# Redesigning an antibody against GrpB

The target, glutamate-rich protein GrpB from Bacillaceae: MHIYIYNSDEWRNNILFRDFLISHEWARKEYRELKERLAITYAFDRVSYTKAKAPFIRKILELARIQ

The starting antibody Fv, its heavy (HC) and light (LC) chains each numbered sequentially: VH: QVQLQESGPGLVKPSETLSLTCTVSGGSIGLSLQFWGWIRQPPGKGLEWIGSINYRGNTFYNPSLKSRVTISVDTSKNQFSLKMNSMTAADTAVYYCARADTGDDEFSLDPTGYFFDYWGQGTLVTVSS VL: QSALTQPPSVSGAPGQRVAISCTGSSAINIGGSDFHWYQQLPRTAPKLLIYGNNNRPSGVPDRFSGSQSGTSASLVITGLQPEDEADYFCQSVDPSLRRAVFGTGTKVTVL

Predicted starting complex, target first:
């Protein structure tokens, strides 16, 4: 279940992540390539796929907060 | 809109190889994170997933069919293909090609699963002497 | 091979509610997987009806709804219409065997 509480840290982080990707082509490319690799490694395993994206998401959020 | 169309022979002799091609229009195999799948349906019966392929040629096969199935992709023609060896009467079915989607878009954090959102019209393949 | 089990048929009069169950056995490892539903009108290709348990694609009426509990799922049709007479298939995945799995199918008859 994907429920975001209005003005929560999770909701704000989702916006930060999206906005960073919109403005940074290199980040969109890395995310796409990451997802392509994870779709092979974790084919049919949504839970593991989602967990494996976390390091990249943290990296982007850290960069977005510096700006 | 994405459209898929199967092509190939409607009649195959026992022990021979089935060869089908799916042509994709309204979208590109080489620009997507989706998989491209083959599913079959014997007359009056249910659906069976055969296998799927992505634009890089990575394949996943139904373990029950894996020993005699090969799926391939040609991104320059926007096509993907099915070969199935050693056909028998039990393989008589309508064969569909379909796009497999996970709901994972460019900015999405959580995909929604592995489902088939666009299907070809299907082609009947009869195995008979 | 194991499949998702559905009742072979259900029926109802126009305007009634029908429900279709989709049940995984312990032989199918579908824990954490979503359920999807397809409608197949006579002599046509299947059409995606519900994805991710309860999401309707554009153009699917809100009288179609889905739900999931553990290894089971349900498709509900309210306000049954004559055009709903079709075969309905559920589908999920088995991550341990790396495969997509379809249900056995349910024929809906409108009386």

All structures were computed, and every change in binding reflects how a model scored the predicted interface, not a measurement.

## Mutant 1

In CDR-H3, HC Asp104 to Trp accompanied HC Phe107 to Arg. The aspartate had formed salt bridges with target Lys35 and Lys53 and hydrogen-bonded to Tyr49; the phenylalanine lay against target Arg18, Leu21 and Ile22.

Predicted affinity fell from that of the starting sequence, which remained the working design. Tryptophan kept the hydrogen bond but neither salt bridge, arginine reached only target Arg18, and HC Glu106 lost target Arg28. Forfeited charge pairing and hydrophobic contact may both have mattered.

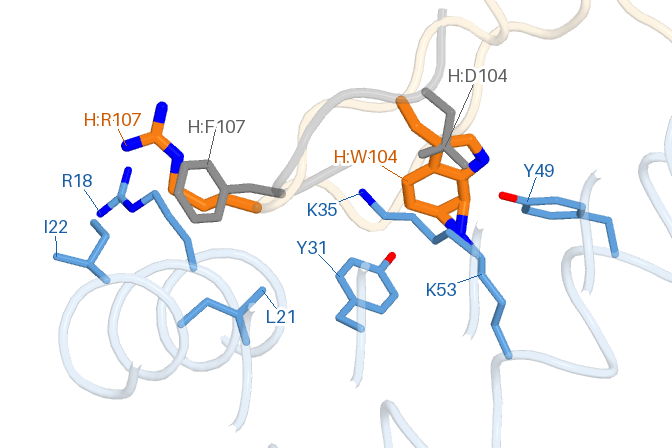
HC Asp104 to Trp and Phe107 to Arg near target Leu21, Lys35 and Lys53, with old side chains gray, new ones orange and target residues blue. In every panel, a dashed line is a polar contact in that particular model; the description keeps to bonds found in a majority of the models.

## Mutant 2

HC Asp104 to Leu came with HC Asp105 to Ser and LC Val93 to Tyr. Both aspartates had engaged target Lys35, the second through a backbone hydrogen bond, while the CDR-L3 valine touched target Phe44.

This mutant was far inferior by the score and was dropped. Its placement was too uncertain to read contacts, though removing two acids beside target lysines plausibly hurt.

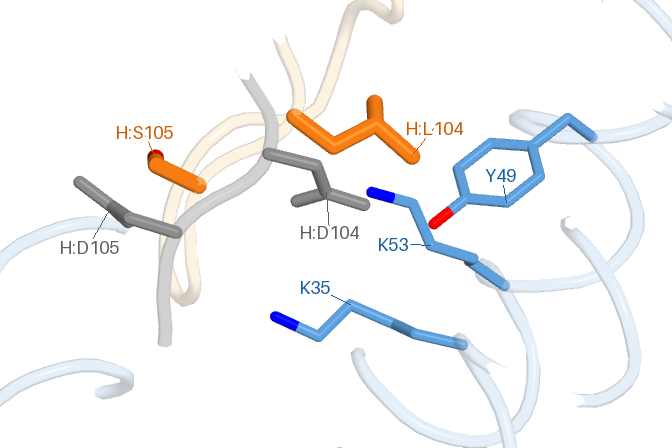
HC Asp104 to Leu and Asp105 to Ser beside target Lys35, Tyr49 and Lys53.

## Mutant 3

HC Phe35 to Lys altered a CDR-H1 contact with target Ala39, and LC Asp34 to Ile removed a CDR-L1 salt bridge to target Arg46.

The pair was predicted to be harmless but was not adopted. Lysine only grazed Ala39, while isoleucine rested against Arg46, suggesting that nonpolar contact could substitute for charge pairing there.

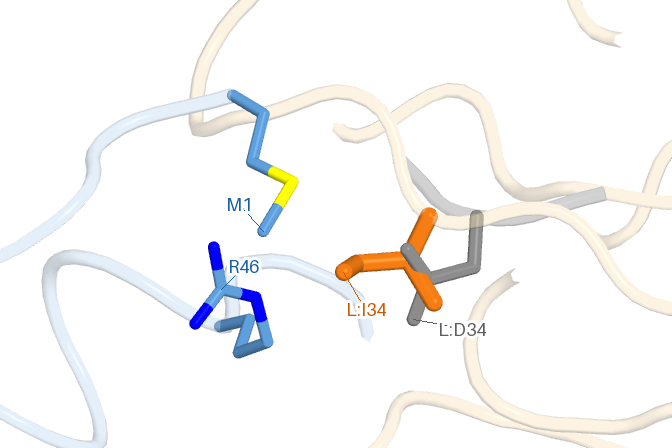
LC Asp34 to Ile near target Met1 and Arg46.

## Mutant 4

HC Leu109 to Asp was combined with LC Pro95 to Ala. The leucine had contacted target Asn14, Phe17 and Ile57, with a backbone hydrogen bond to Lys53; the proline touched target Asp45.

Predicted binding was essentially unchanged, so the working design stayed. Aspartate retained the Lys53 bond and Ile57 contact, and alanine left Asp45. A new backbone bond from LC Gly31 to target Val47 may have offset the losses.

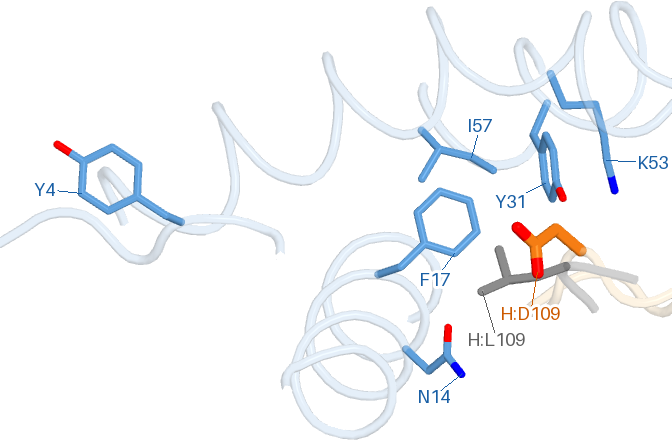
HC Leu109 to Asp among target Asn14, Phe17, Lys53 and Ile57.

## Mutant 5

HC Gly113 to Pro and LC Gly32 to Ser both bordered target Arg46, which the first glycine brushed and the second bound through a backbone hydrogen bond.

The mutant ranked about level and was set aside. Proline leaned on Arg46 and serine preserved the bond, but the added contact brought no evident benefit.

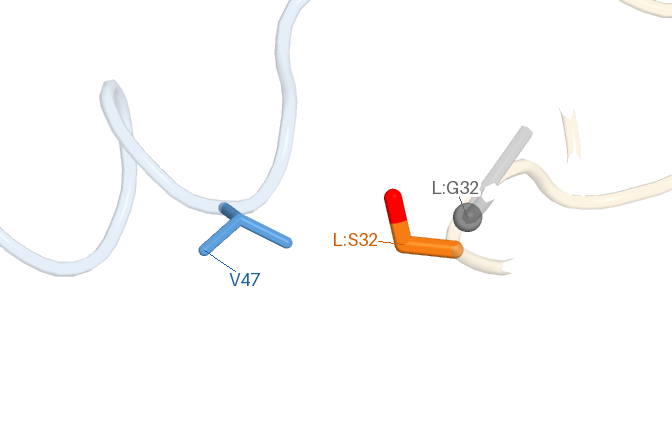
LC Gly32 to Ser beside target Val47.

## Mutant 6

HC Asp105 to Arg reversed the charge at the backbone contact with target Lys35. LC Arg99 to Phe changed a residue that skimmed target Phe44.

Predicted binding was weaker, and neither replacement was kept. No reliable arrangement emerged, so repulsion between the new arginine and Lys35 is only a guess.

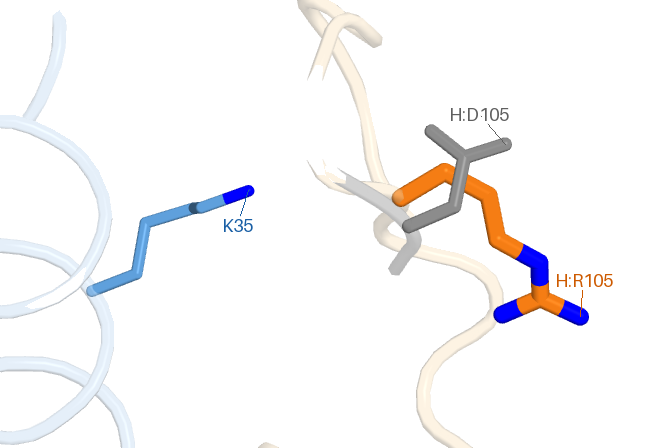
HC Asp105 to Arg near target Lys35.

## Mutant 7

In CDR-H2, HC Asn54 to Asp joined HC Phe60 to Gly. The asparagine had hardly met target Ile40, whereas the ring covered Ile40, Ala43 and Phe44.

The combination was predicted to be harmful and was discarded. The model could not place it with confidence, perhaps because glycine left that hydrophobic patch uncovered.

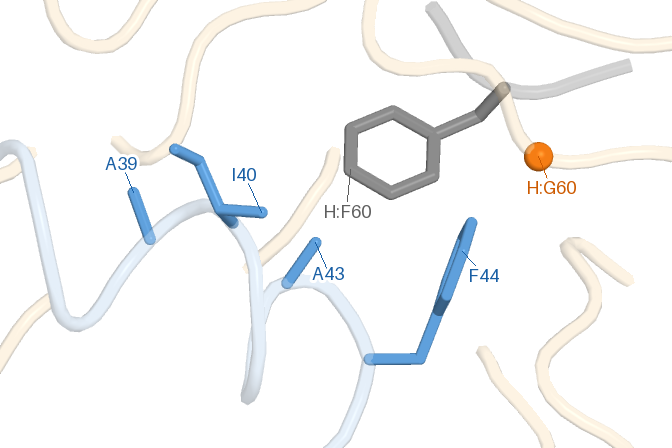
HC Phe60 to Gly opposite target Ile40, Ala43 and Phe44.

## Mutant 8

HC Leu109 to Met revisited the contact with target Asn14, Phe17 and Ile57, while LC Asp34 to Leu removed the salt bridge to target Arg46.

Predicted affinity rose, making this the working design. Methionine kept leucine's contacts and added target Asn13; LC Leu34 lay along Arg46. HC Leu31 gained a backbone bond to target Arg32, although HC Asp104 lost its bridge to Lys35. Broader contact may explain the gain, but neither replacement can be credited alone.

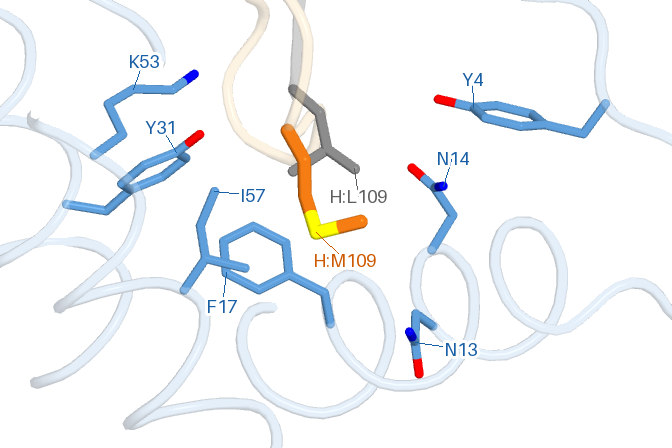
HC Leu109 to Met among target Asn13, Asn14, Phe17 and Ile57.

## Mutant 9

HC Pro111 to Lys changed a CDR-H3 contact with target Tyr49, and LC Arg99 to Tyr changed a marginal one with target Phe44.

The mutant ranked worse than mutant 8, which stood. Lysine kept Tyr49 and added a backbone bond to target Arg46, while tyrosine remained peripheral. Contacts from HC Leu33 to target Arg32 and HC Phe60 to target Ile40 disappeared, so the longer side chain may have shifted the fit.

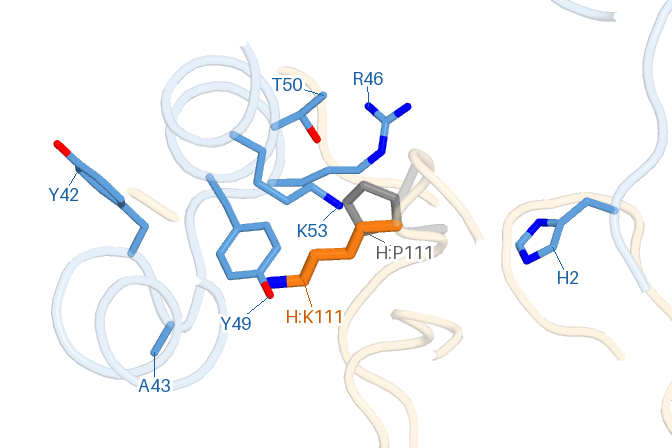
HC Pro111 to Lys near target Arg46, Tyr49 and Lys53.

## Mutant 10

HC Pro111 to Leu, facing target Tyr49, was paired with LC Gly32 to Met, at the backbone bond to target Arg46.

Both were rejected, as predicted affinity fell. Yet the old contacts survived, leucine added target Arg46, and methionine reached target Val47. The contacts do not explain this result.

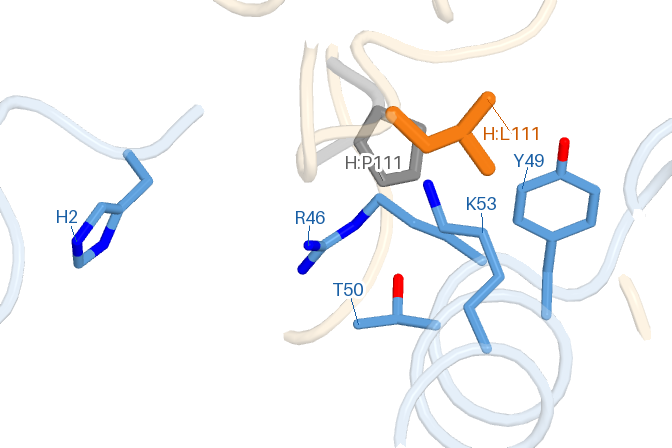
HC Pro111 to Leu beside target Arg46 and Tyr49.

## Mutant 11

The replacements were HC Ser32 to Asp, at the fringe of target Arg32; HC Gly103 to Val, previously without a stable contact; and LC Gly32 to Ala, at the bond to target Arg46.

The trio was inferior by the score, leaving mutant 8 in place. Alanine kept the bond, and the other two made only glancing contacts. HC Asp104 no longer lay against target Tyr49 and HC Glu106 lost target Arg28, possibly because valine disturbed CDR-H3.

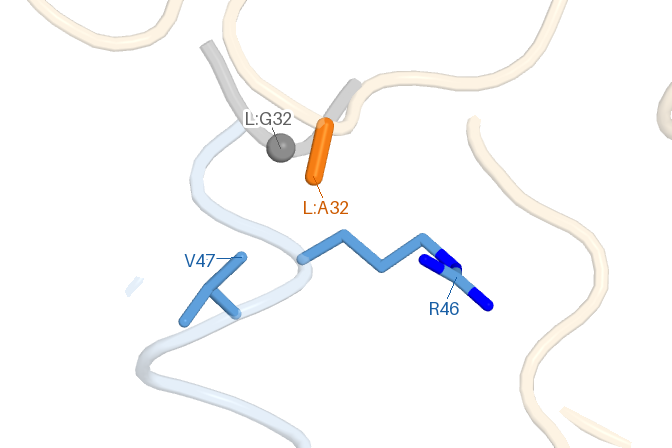
LC Gly32 to Ala next to target Arg46 and Val47.

## Mutant 12

HC Tyr55 to Trp accompanied HC Asp110 to Ser. The tyrosine had hydrogen-bonded to target Glu36, and the aspartate to target His2 and Tyr4.

Predicted binding held steady, and the working design was retained. Both new residues gave up those bonds and made little contact, suggesting that the bonds were dispensable.

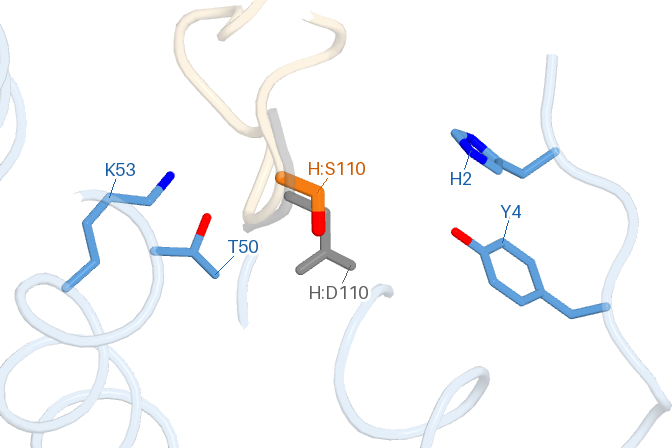
HC Asp110 to Ser near target His2, Tyr4 and Lys53.

## Mutant 13

HC Phe60 to Leu shrank the residue covering target Ile40, Ala43 and Phe44, and HC Pro111 to Thr changed the one against target Tyr49.

Superior by the score, this became the working design. Leucine held Ala43 and Phe44, threonine touched target Arg46 as well as Tyr49, and HC Asp104 regained its bridge to target Lys35. Mutant 10 had made those same gains, so they cannot be the whole explanation. Threonine's compactness may have suited the site, or HC Leu60 may have been responsible.

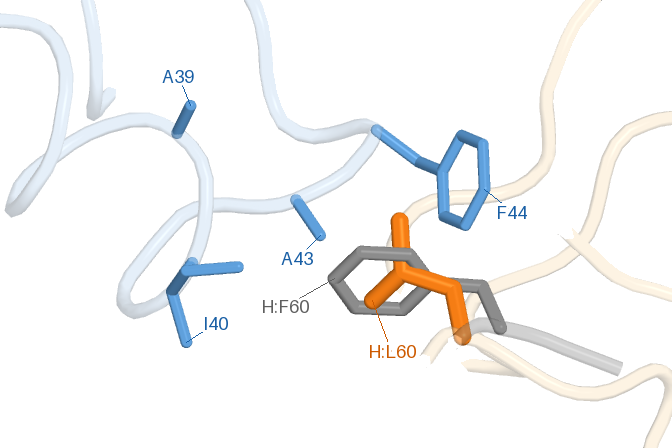
HC Phe60 to Leu facing target Ile40, Ala43 and Phe44.

## Mutant 14

HC Leu60 to Met altered the contact with target Ala43 and Phe44. HC Met109 to Gln altered that with target Asn13, Asn14, Phe17 and Ile57.

The pair ranked worse than mutant 13 and was not kept. Methionine matched leucine's contacts, while glutamine lost Asn13 but hydrogen-bonded to Asn14. Polarity at HC 109 is a doubtful explanation, since mutant 4 had tolerated aspartate.

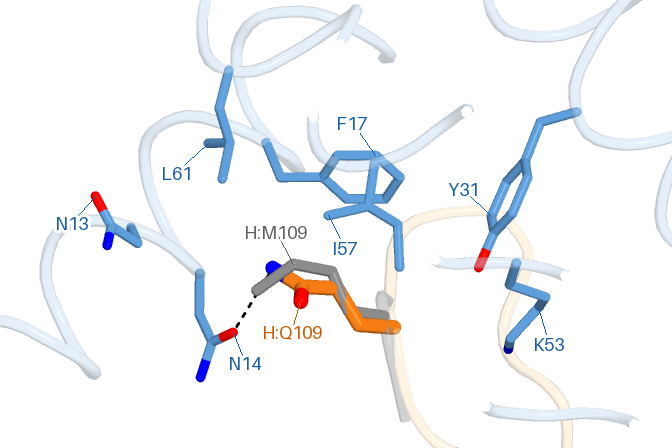
HC Met109 to Gln among target Asn14, Phe17 and Ile57.

## Mutant 15

HC Met109 to Asp, facing target Phe17 and Ile57, came with LC Val93 to Gly and LC Arg99 to Ala. The valine had pressed against target Phe44, which the arginine only brushed.

Together they were predicted to be helpful, and all were carried forward. Aspartate kept only target Ile57 and the backbone bond to Lys53, and both new LC residues scarcely reached Phe44. However, LC Ala100 now met Phe44, and LC Gly31 formed backbone bonds with target Arg46 and Val47. Smaller CDR-L3 side chains may have let the light chain settle closer.

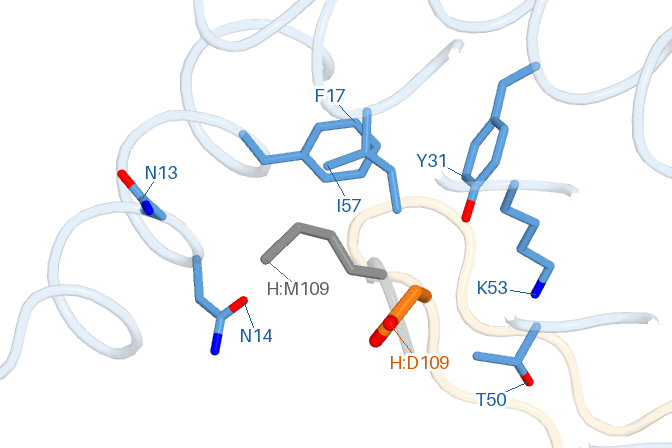
HC Met109 to Asp near target Phe17, Lys53 and Ile57.

## Mutant 16

HC Leu33 to Glu joined LC Ser33 to Tyr and LC Pro95 to Tyr. The leucine had contacted target Arg32 and Glu36, the serine had grazed target Phe44, and the proline touched target Asp45.

Predicted binding was weaker, so mutant 15 stood. Glutamate kept Arg32 but lost Glu36, perhaps through like-charge repulsion. LC Tyr33 found no lasting partner, while LC Tyr95 retained Asp45.

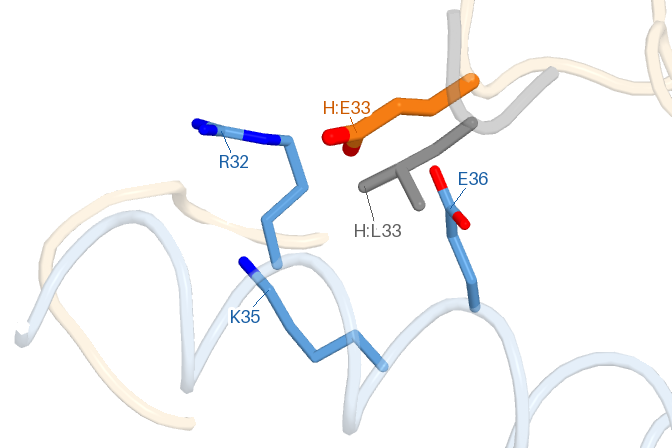
HC Leu33 to Glu near target Arg32, Lys35 and Glu36.

## The final design

Mutant 15 was best overall, ranking far better than the start, with a moderately confident predicted interface. It carried HC Leu60, Asp109 and Thr111, and LC Leu34, Gly93 and Ala99.

Its sequence: VH: QVQLQESGPGLVKPSETLSLTCTVSGGSIGLSLQFWGWIRQPPGKGLEWIGSINYRGNTLYNPSLKSRVTISVDTSKNQFSLKMNSMTAADTAVYYCARADTGDDEFSDDTTGYFFDYWGQGTLVTVSS VL: QSALTQPPSVSGAPGQRVAISCTGSSAINIGGSLFHWYQQLPRTAPKLLIYGNNNRPSGVPDRFSGSQSGTSASLVITGLQPEDEADYFCQSGDPSLRAAVFGTGTKVTVL

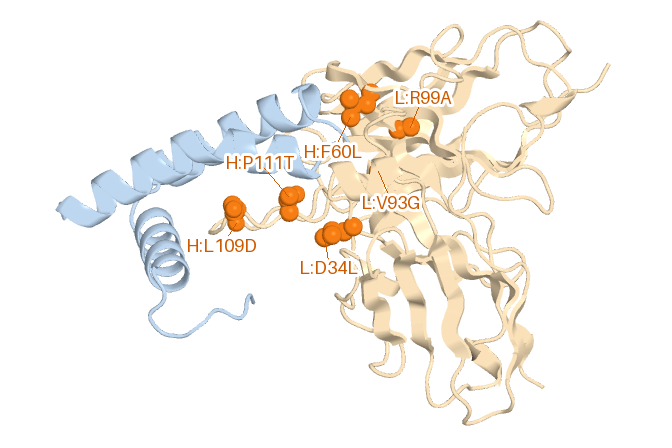
The final complex, target pale blue and binder pale orange, with side chains that differ from the start as orange spheres.

## What the predictions favor

Because replacements were always combined, these preferences are inferences. The predictions favored an acidic CDR-H3, with HC Asp104 near target Lys35, Tyr49 and Lys53, HC Asp105 beside Lys35, and HC Glu106 paired with target Arg28.

Hydrophobic side chains suited HC 107 against target Leu21 and Ile22, HC 60 against target Ile40 and Ala43, and HC 33 against target Arg32 and Glu36. Target Arg46 needed no salt bridge: HC Thr111, LC Leu34 and backbone bonds from LC Gly31 and Gly32 served instead. Small residues at LC 93 and 99 fitted near target Phe44, while HC 109 accepted both nonpolar and acidic side chains.

The predictions argued against removing the acids at HC 104 and 105, stripping the side chain from HC 60, putting charge at HC 33 or 107, and adding bulk at HC 111 or LC 93 and 99.